Biochemist: The target is a helix-turn-helix domain protein from Eubacteriales, possibly just one domain of it.

Target sequence: MIEKIDFSKIENSHIKPLDFEVIKKAAKGDSESIRLVIDHYNPYLKELATKMLFDEFGQQYRYMDETVRCQLENKLIKSVLKFKIQI

Starting minibinder: DEDELSEEEKELAIELAKEAYEEAKKNGDEEIVVDLSKFPSKKVLAYFIIVTVIIFAVAEENED

Computed backbone of the complex, before any changes:
Amino acid sequence: MIEKIDFSKIENSHIKPLDFEVIKKAAKGDSESIRLVIDHYNPYLKELATKMLFDEFGQQYRYMDETVRCQLENKLIKSVLKFKIQI
Amino acid sequence: DEDELSEEEKELAIELAKEAYEEAKKNGDEEIVVDLSKFPSKKVLAYFIIVTVIIFAVAEENED
Repeated sequence: MIEKIDFSKIENSHIKPLDFEVIKKAAKGDSESIRLVIDHYNPYLKELATKMLFDEFGQQYRYMDETVRCQLENKLIKSVLKFKIQI
Repeated sequence: DEDELSEEEKELAIELAKEAYEEAKKNGDEEIVVDLSKFPSKKVLAYFIIVTVIIFAVAEENED
């Protein structure tokens, strides 16, 4: 299962870390901080939800499945709330 | 600019995130407790957290 995760997409998207304080607040359930996390990583979520398809002429095109992106967004929120950051 | 993550720091964060996911699934934990001593900087820690979150998000989609 973890082997299906393409970590090259994470590195290729050049996702930079958010400010640690934003992540810390999001993990505590702060809605504004959660929104910042979602917005910051939204391009990566779109990439995960994007399929490369081919038209009848063999030309590839990108199709972004918004339903999948929304599902990933919800799971991202759920997973952030699992973190307990102990300083 | 001086605190950009190196490729080694990114690889460390990814490996720690994989380990955290496997440990959490193995133990059935609802929470992920972060040990700050494992990270050379808070930037690496922040990257680890988001990578771990992404791993969980992708893995939970496959359970549905």

Structural biologist: Every structure here is a computed model of the two proteins together, so the binding outcomes are predicted rather than measured.

Biochemist: What does K42M/L45Q do to the starting binder?

Structural biologist: Predicted binding is about the same, so the starting design stays. In the binder's second helix, Met42 lies against target Asp19, whereas the lysine lay against target Phe20. Gln45 keeps the leucine's contact with Phe20, suggesting that this spot tolerates a polar side chain.

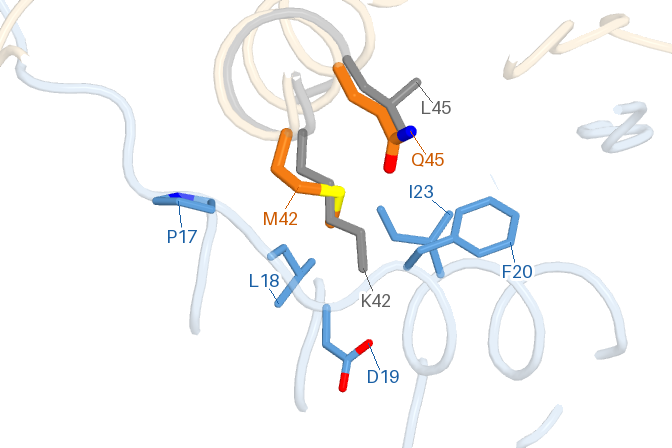
K42M/L45Q near target Asp19 and Phe20, with the old binder laid onto the new pose, old side chains gray, new ones orange and target residues blue. Only one of the repeated predictions is pictured each time, with dashes for its possible hydrogen bonds; a bond that most other predictions lack is treated as absent in the text.

Biochemist: What about K43R/D64A?

Structural biologist: It comes out level in the prediction and is set aside. Neither original residue holds a steady contact with the target. Arg43 only grazes target Pro17, and Ala64, at the binder's tail, finds no lasting partner.

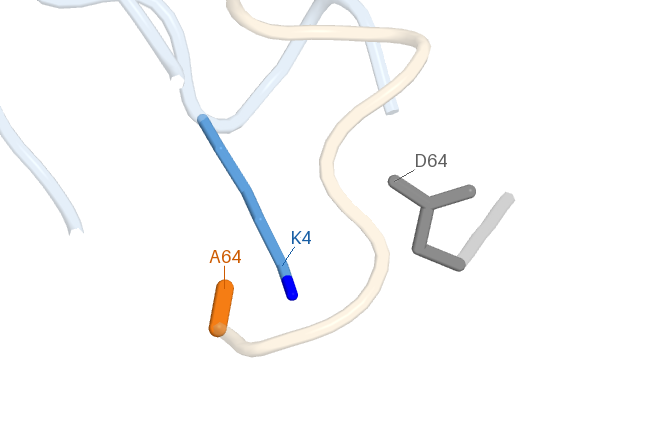
D64A near target Lys4, with the old binder laid onto the new pose.

Biochemist: And E4D/I32L?

Structural biologist: The model finds binding about as likely as before, so neither is kept. Binder position 4 stays unengaged. In the binder's strand, Leu32 preserves the backbone hydrogen bonds to target Lys82 and Lys84 and still rests on Phe83, though it stops packing against Lys82. Backbone pairing can often survive such a side-chain swap.

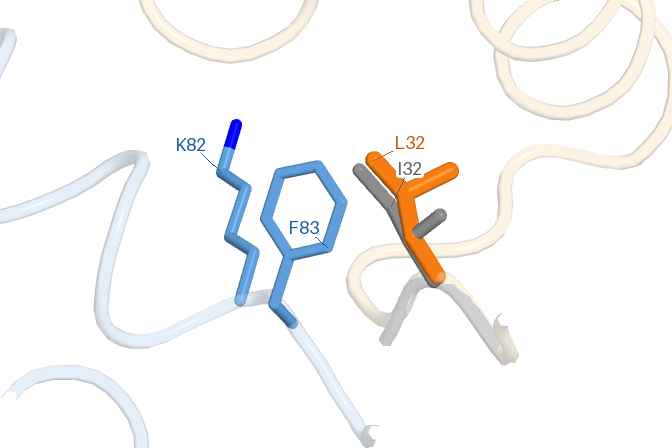
I32L beside target Lys82 and Phe83.

Biochemist: How does I50T/E60D fare?

Structural biologist: It makes no clear difference to predicted binding and is dropped. In the second helix, Thr50 still touches target Tyr41 and adds a hydrogen bond to it. The shorter Asp60 stays against target Lys75 but loses the hydrogen bond there and the salt bridges to Lys78 and Lys82. Gain and loss may cancel.

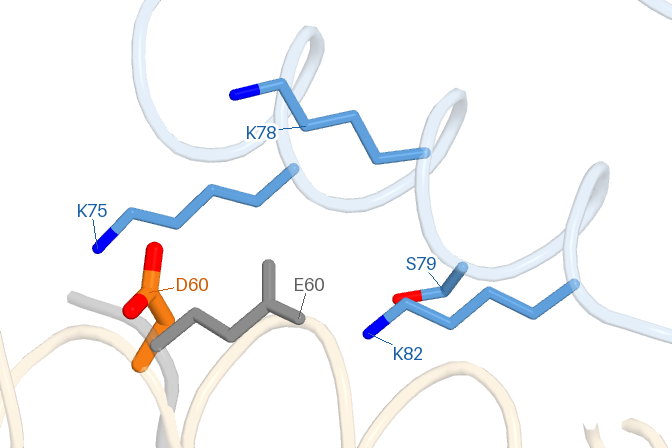
E60D with target Lys75, Lys78, Ser79 and Lys82.

Biochemist: What happens with Y47A/V53A?

Structural biologist: This mutant is predicted to improve binding and becomes the best design so far. Binder Tyr47 only brushed the target, and Ala47 has no steady contact. Ala53 keeps target Ser79 and Val80 while giving up Leu76 and Phe83. Elsewhere, binder Ala57 reaches target Leu76, Glu61 reaches target Val68, and Leu36 pairs its backbone with target Gln86. Less bulk may let the second helix settle better, though neither replacement can be credited alone.

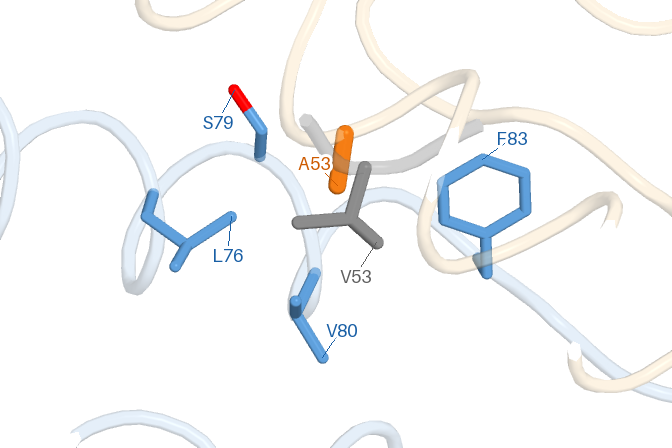
V53A facing target Leu76, Ser79, Val80 and Phe83.

Biochemist: On that background, what does D35Y/A53M/I54V do?

Structural biologist: It comes out behind in the prediction and is discarded. Tyr35, in the strand, leans on target Gln86, and Val54 keeps target Tyr44. Met53 recovers target Leu76 and Phe83, yet the helix loses contacts with target Phe20, Val68 and Lys78. Perhaps methionine props it away from the surface, but the other replacements could contribute.

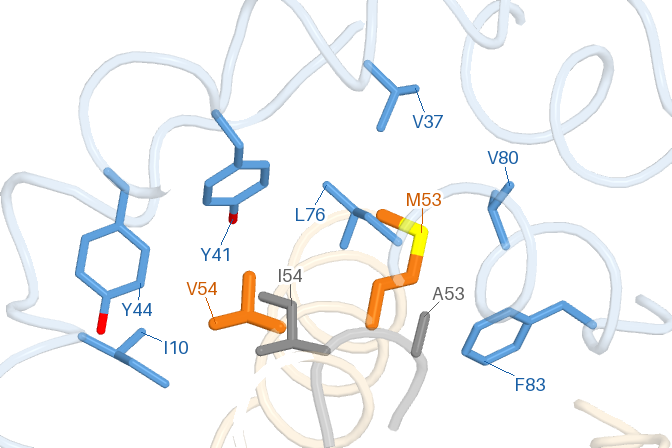
A53M/I54V among target Tyr44, Leu76, Val80 and Phe83.

Biochemist: And shortening the neighboring acids, with E60D/E61D?

Structural biologist: Predicted binding holds steady, and the glutamates stay. Asp60 loses the salt bridge to target Lys78 but gains a backbone hydrogen bond to Lys75. Asp61 no longer reaches target Val68, Gln71 and Leu72. The contacts don't explain why these losses cost so little.

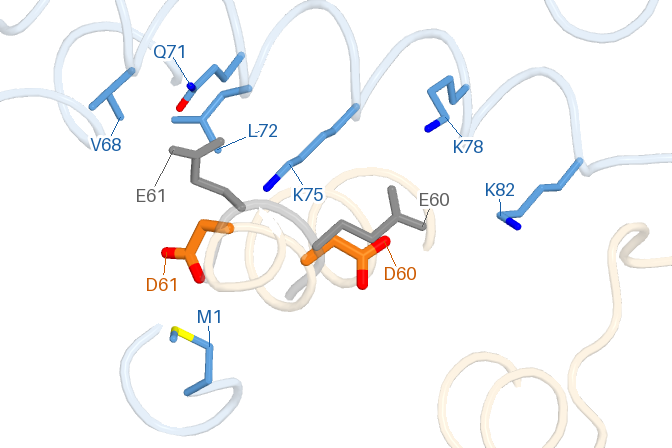
E60D/E61D near target Val68, Gln71, Leu72, Lys75 and Lys78.

Biochemist: What comes of E31D/I50A?

Structural biologist: It is predicted to impair binding, so it is not kept. Asp31, in a loop, touches target Lys84 as the glutamate did. Ala50 keeps target Tyr41 but loses Ile23, and the backbone bond from binder Leu36 to target Gln86 also goes. An underfilled hydrophobic patch around position 50 is a plausible cause.

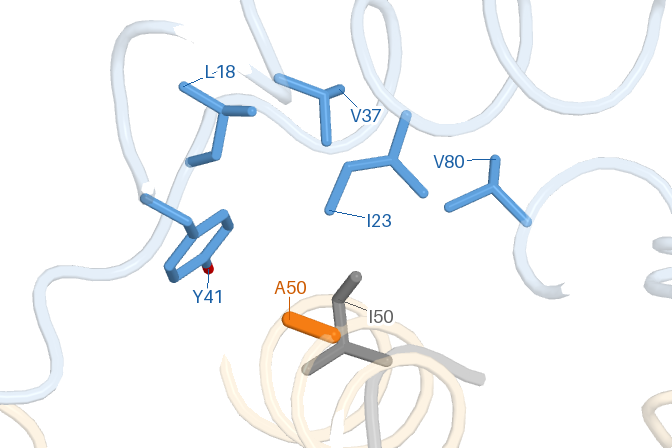
I50A among target Leu18, Ile23, Val37 and Tyr41.

Biochemist: How about V51I/I55L?

Structural biologist: The prediction is a tie, leaving the best design so far unchanged. In the second helix, Ile51 loses the valine's contact with target Phe7, while Leu55 holds target Ile5 and Phe7 but lets go of Ile2. This patch seems to tolerate some hydrophobic reshaping.

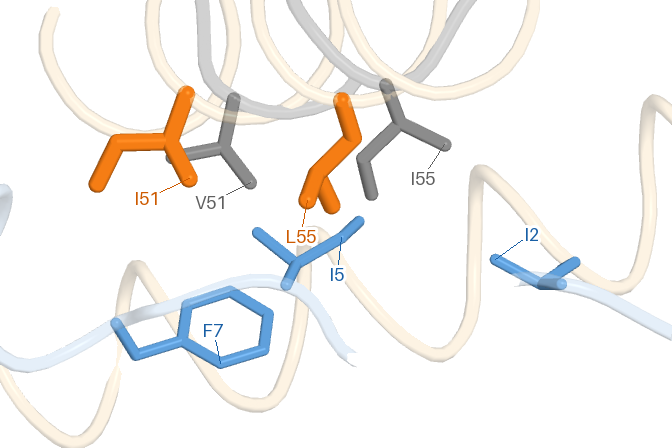
V51I/I55L beside target Ile2, Ile5 and Phe7.

Biochemist: What is the result for A53I/E61G?

Structural biologist: By the model, this mutant is far less likely to bind, and it is rejected. Ile53 reaches target Leu76 and Phe83, but binder Ala46 and Ala57 lose target Phe20 and Leu76, respectively. Gly61 gives up target Val68, Gln71 and Leu72. A branched residue at 53 may wedge the helix outward, while glycine removes packing and could fray its end.

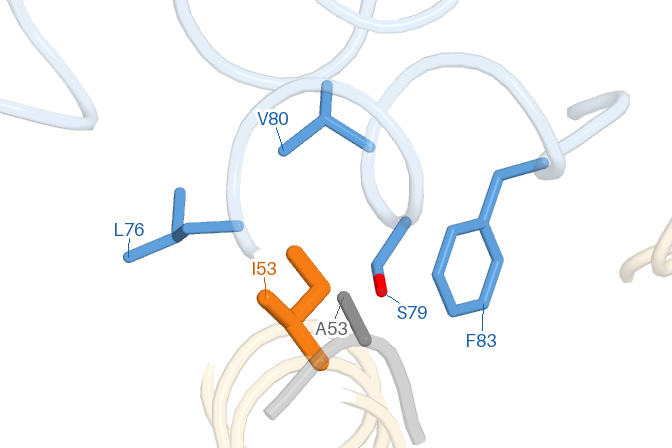
A53I against target Leu76, Ser79, Val80 and Phe83.

Biochemist: And D1N/E61H?

Structural biologist: That pair is predicted to boost binding, and both are carried forward. Binder position 1 has no steady contact either way. His61 retains target Val68, Gln71 and Leu72 and adds Lys75. A ring probably suits this partly hydrophobic surface better than a carboxylate, although the histidine is not tested alone.

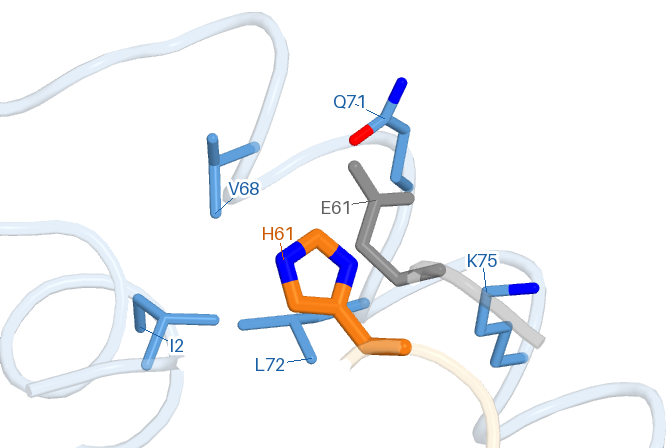
E61H with target Val68, Gln71, Leu72 and Lys75.

Biochemist: Where does E2I/D3A/I54L land?

Structural biologist: It comes out ahead in the prediction and is now the best design so far. In the binder's opening loop, Ile2 gains a contact with target Asp19, while Ala3 loses a glancing one with target Pro17. Removing acids near Asp19 may ease repulsion. In the helix, Leu54 keeps target Tyr44 and trades Ile10 for Leu76, and binder Lys42 gains a salt bridge to target Glu21. Each replacement's share is unclear.

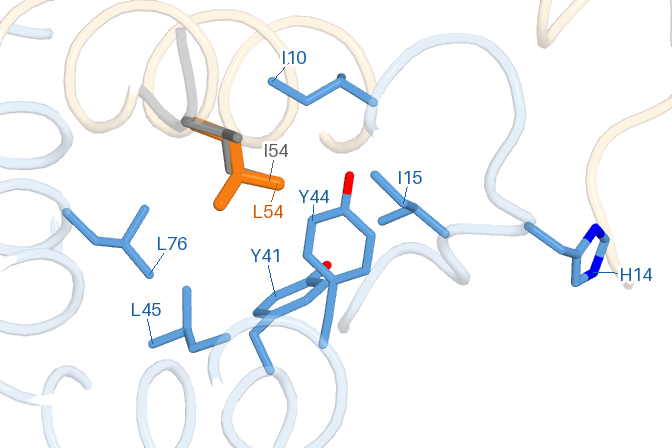
I54L among target Ile10, Tyr41, Tyr44 and Leu76.

Biochemist: What does I32V/L36V do from there?

Structural biologist: It is predicted to diminish binding and is left out. Both valines preserve the backbone pairing and the packing against target Phe83 and Ile87. However, binder Val34 loses target Ile85, Phe56 loses target Lys82, and the salt bridge to target Glu21 disappears. Other contacts form along the helix, so the cause is uncertain.

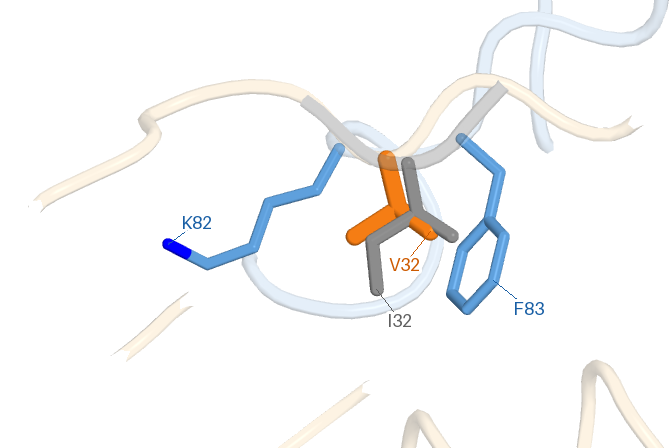
I32V beside target Lys82 and Phe83.

Biochemist: What about adding aromatics, with K10Y/I55F?

Structural biologist: The mutant falls behind in the prediction and is dropped. In the first helix, Lys10 bonded to the backbone of target Ser13, whereas Tyr10 bonds to that of target Ile10, His14 and Ile15. Phe55 keeps target Phe7 and Ile10 and adds Glu11. The added contacts don't account for the decline.

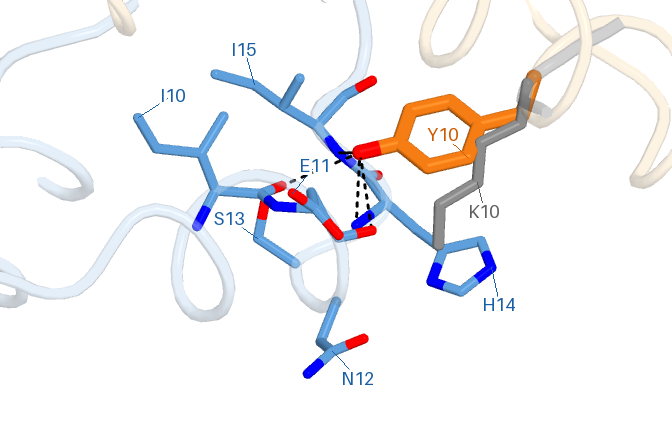
K10Y alongside target Ile10, Ser13, His14 and Ile15.

Biochemist: And K10Y/Y21F/F56R?

Structural biologist: Binding is less likely by the model, so none is adopted. Tyr10 makes those same backbone bonds, and binder position 21 stays out of steady contact. Phe56 lay against target Lys82, but Arg56 only skims it and Ser79. A positive charge beside that lysine may be unfavorable, though the tyrosine could also be responsible.

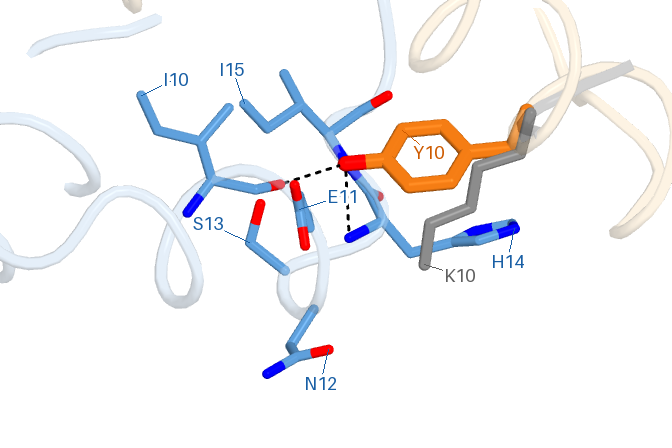
K10Y near the target stretch from Ile10 to Ile15.

Biochemist: How does K43Y/F48V/A59D compare?

Structural biologist: It is predicted to impair binding and goes no further. None of these new second-helix residues holds a steady contact, whereas Lys43 grazed target Pro17, Phe48 rested on target Phe83, and Ala59 on target Phe7. Lost nonpolar packing against those rings is a likely explanation.

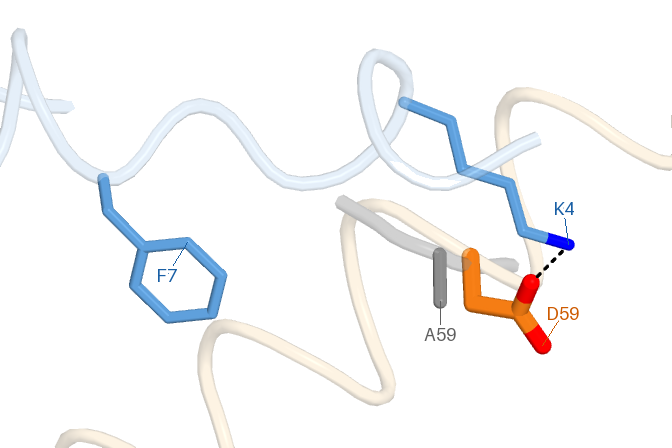
A59D near target Lys4 and Phe7.

Biochemist: What happens with K10Y/I50Q?

Structural biologist: Predicted binding is essentially unchanged, so the best design so far stands. Tyr10 now sits against target Pro17. Gln50 keeps target Ile23 and Tyr41, adds Pro17 and Leu18, and hydrogen-bonds to Tyr41 and the Leu18 backbone. As with threonine, a polar residue seems acceptable here when it finds a partner.

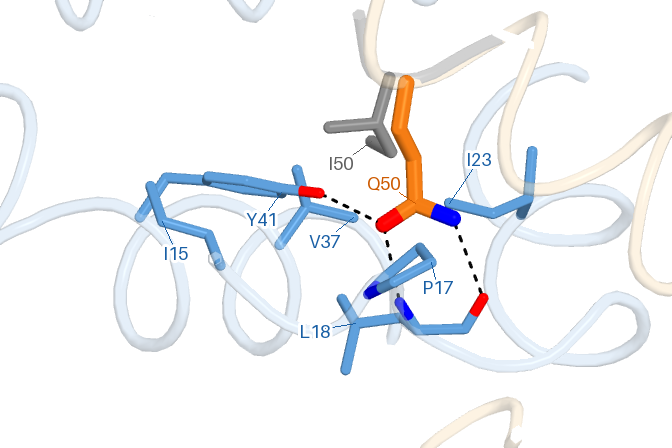
I50Q among target Pro17, Leu18, Ile23 and Tyr41.

Biochemist: And L5I/A46G/F56E?

Structural biologist: It comes out behind in the prediction and is not retained. Binder Ile5 keeps the loop's contact with target Pro17. Glu56 gains a hydrogen bond to target Ser79 and a salt bridge to Lys82, but Gly46 scarcely reaches target Phe20, where alanine packed. Glycine may loosen the helix, and the new polar bonds may not repay the loss of the phenylalanine.

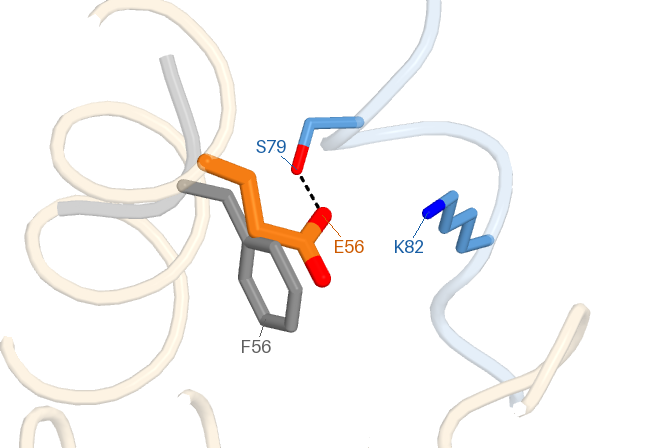
F56E beside target Ser79 and Lys82.

Biochemist: Which design is best overall?

Structural biologist: The one carrying D1N/E2I/D3A/Y47A/V53A/I54L/E61H. It comes out far ahead of the start in the prediction, with a confidently modeled interface.

Final sequence: NIAELSEEEKELAIELAKEAYEEAKKNGDEEIVVDLSKFPSKKVLAAFIIVTALIFAVAEHNED

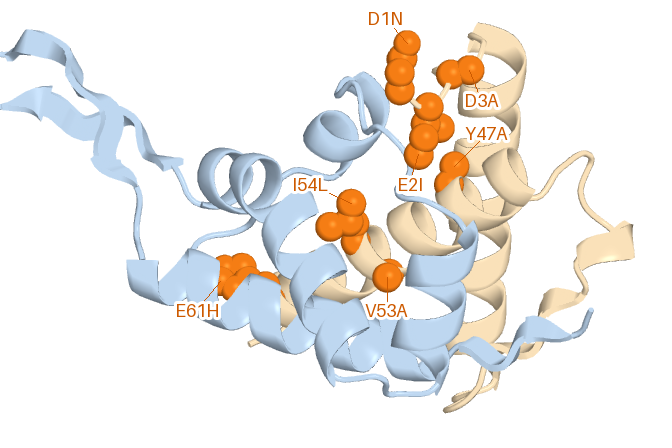
The whole final complex, with the target pale blue, the binder pale orange and side chains that differ from the start as orange spheres.

Biochemist: So what does this target want from a binder?

Structural biologist: The predictions favor a largely hydrophobic helix alongside a paired strand. Binder Ile32, Val34 and Leu36 bond to the backbone of target Lys82, Lys84 and Gln86, while binder Phe48, Ile49 and Thr52 gather around target Phe83.

Along the helix, they favor alanine at 53, facing target Ser79 and Val80, together with alanine at 47. Position 50 suits isoleucine, or a polar residue that bonds to target Tyr41. The preferred design also sets Leu54 against target Tyr44 and Leu76, aliphatic residues at 55 and 59 against target Phe7, Phe56 against target Lys82, and His61 against target Val68 and Leu72. Its amino terminus is less acidic, too.

The predictions disfavor mutants with bulk at 53, glycine at 46 or 61, charge at 56 or 59, or smaller hydrophobic residues at 32, 36, 48 or 50, though each of these comes with other replacements. Extra contacts at one position seem to matter less than how the whole helix and strand fit.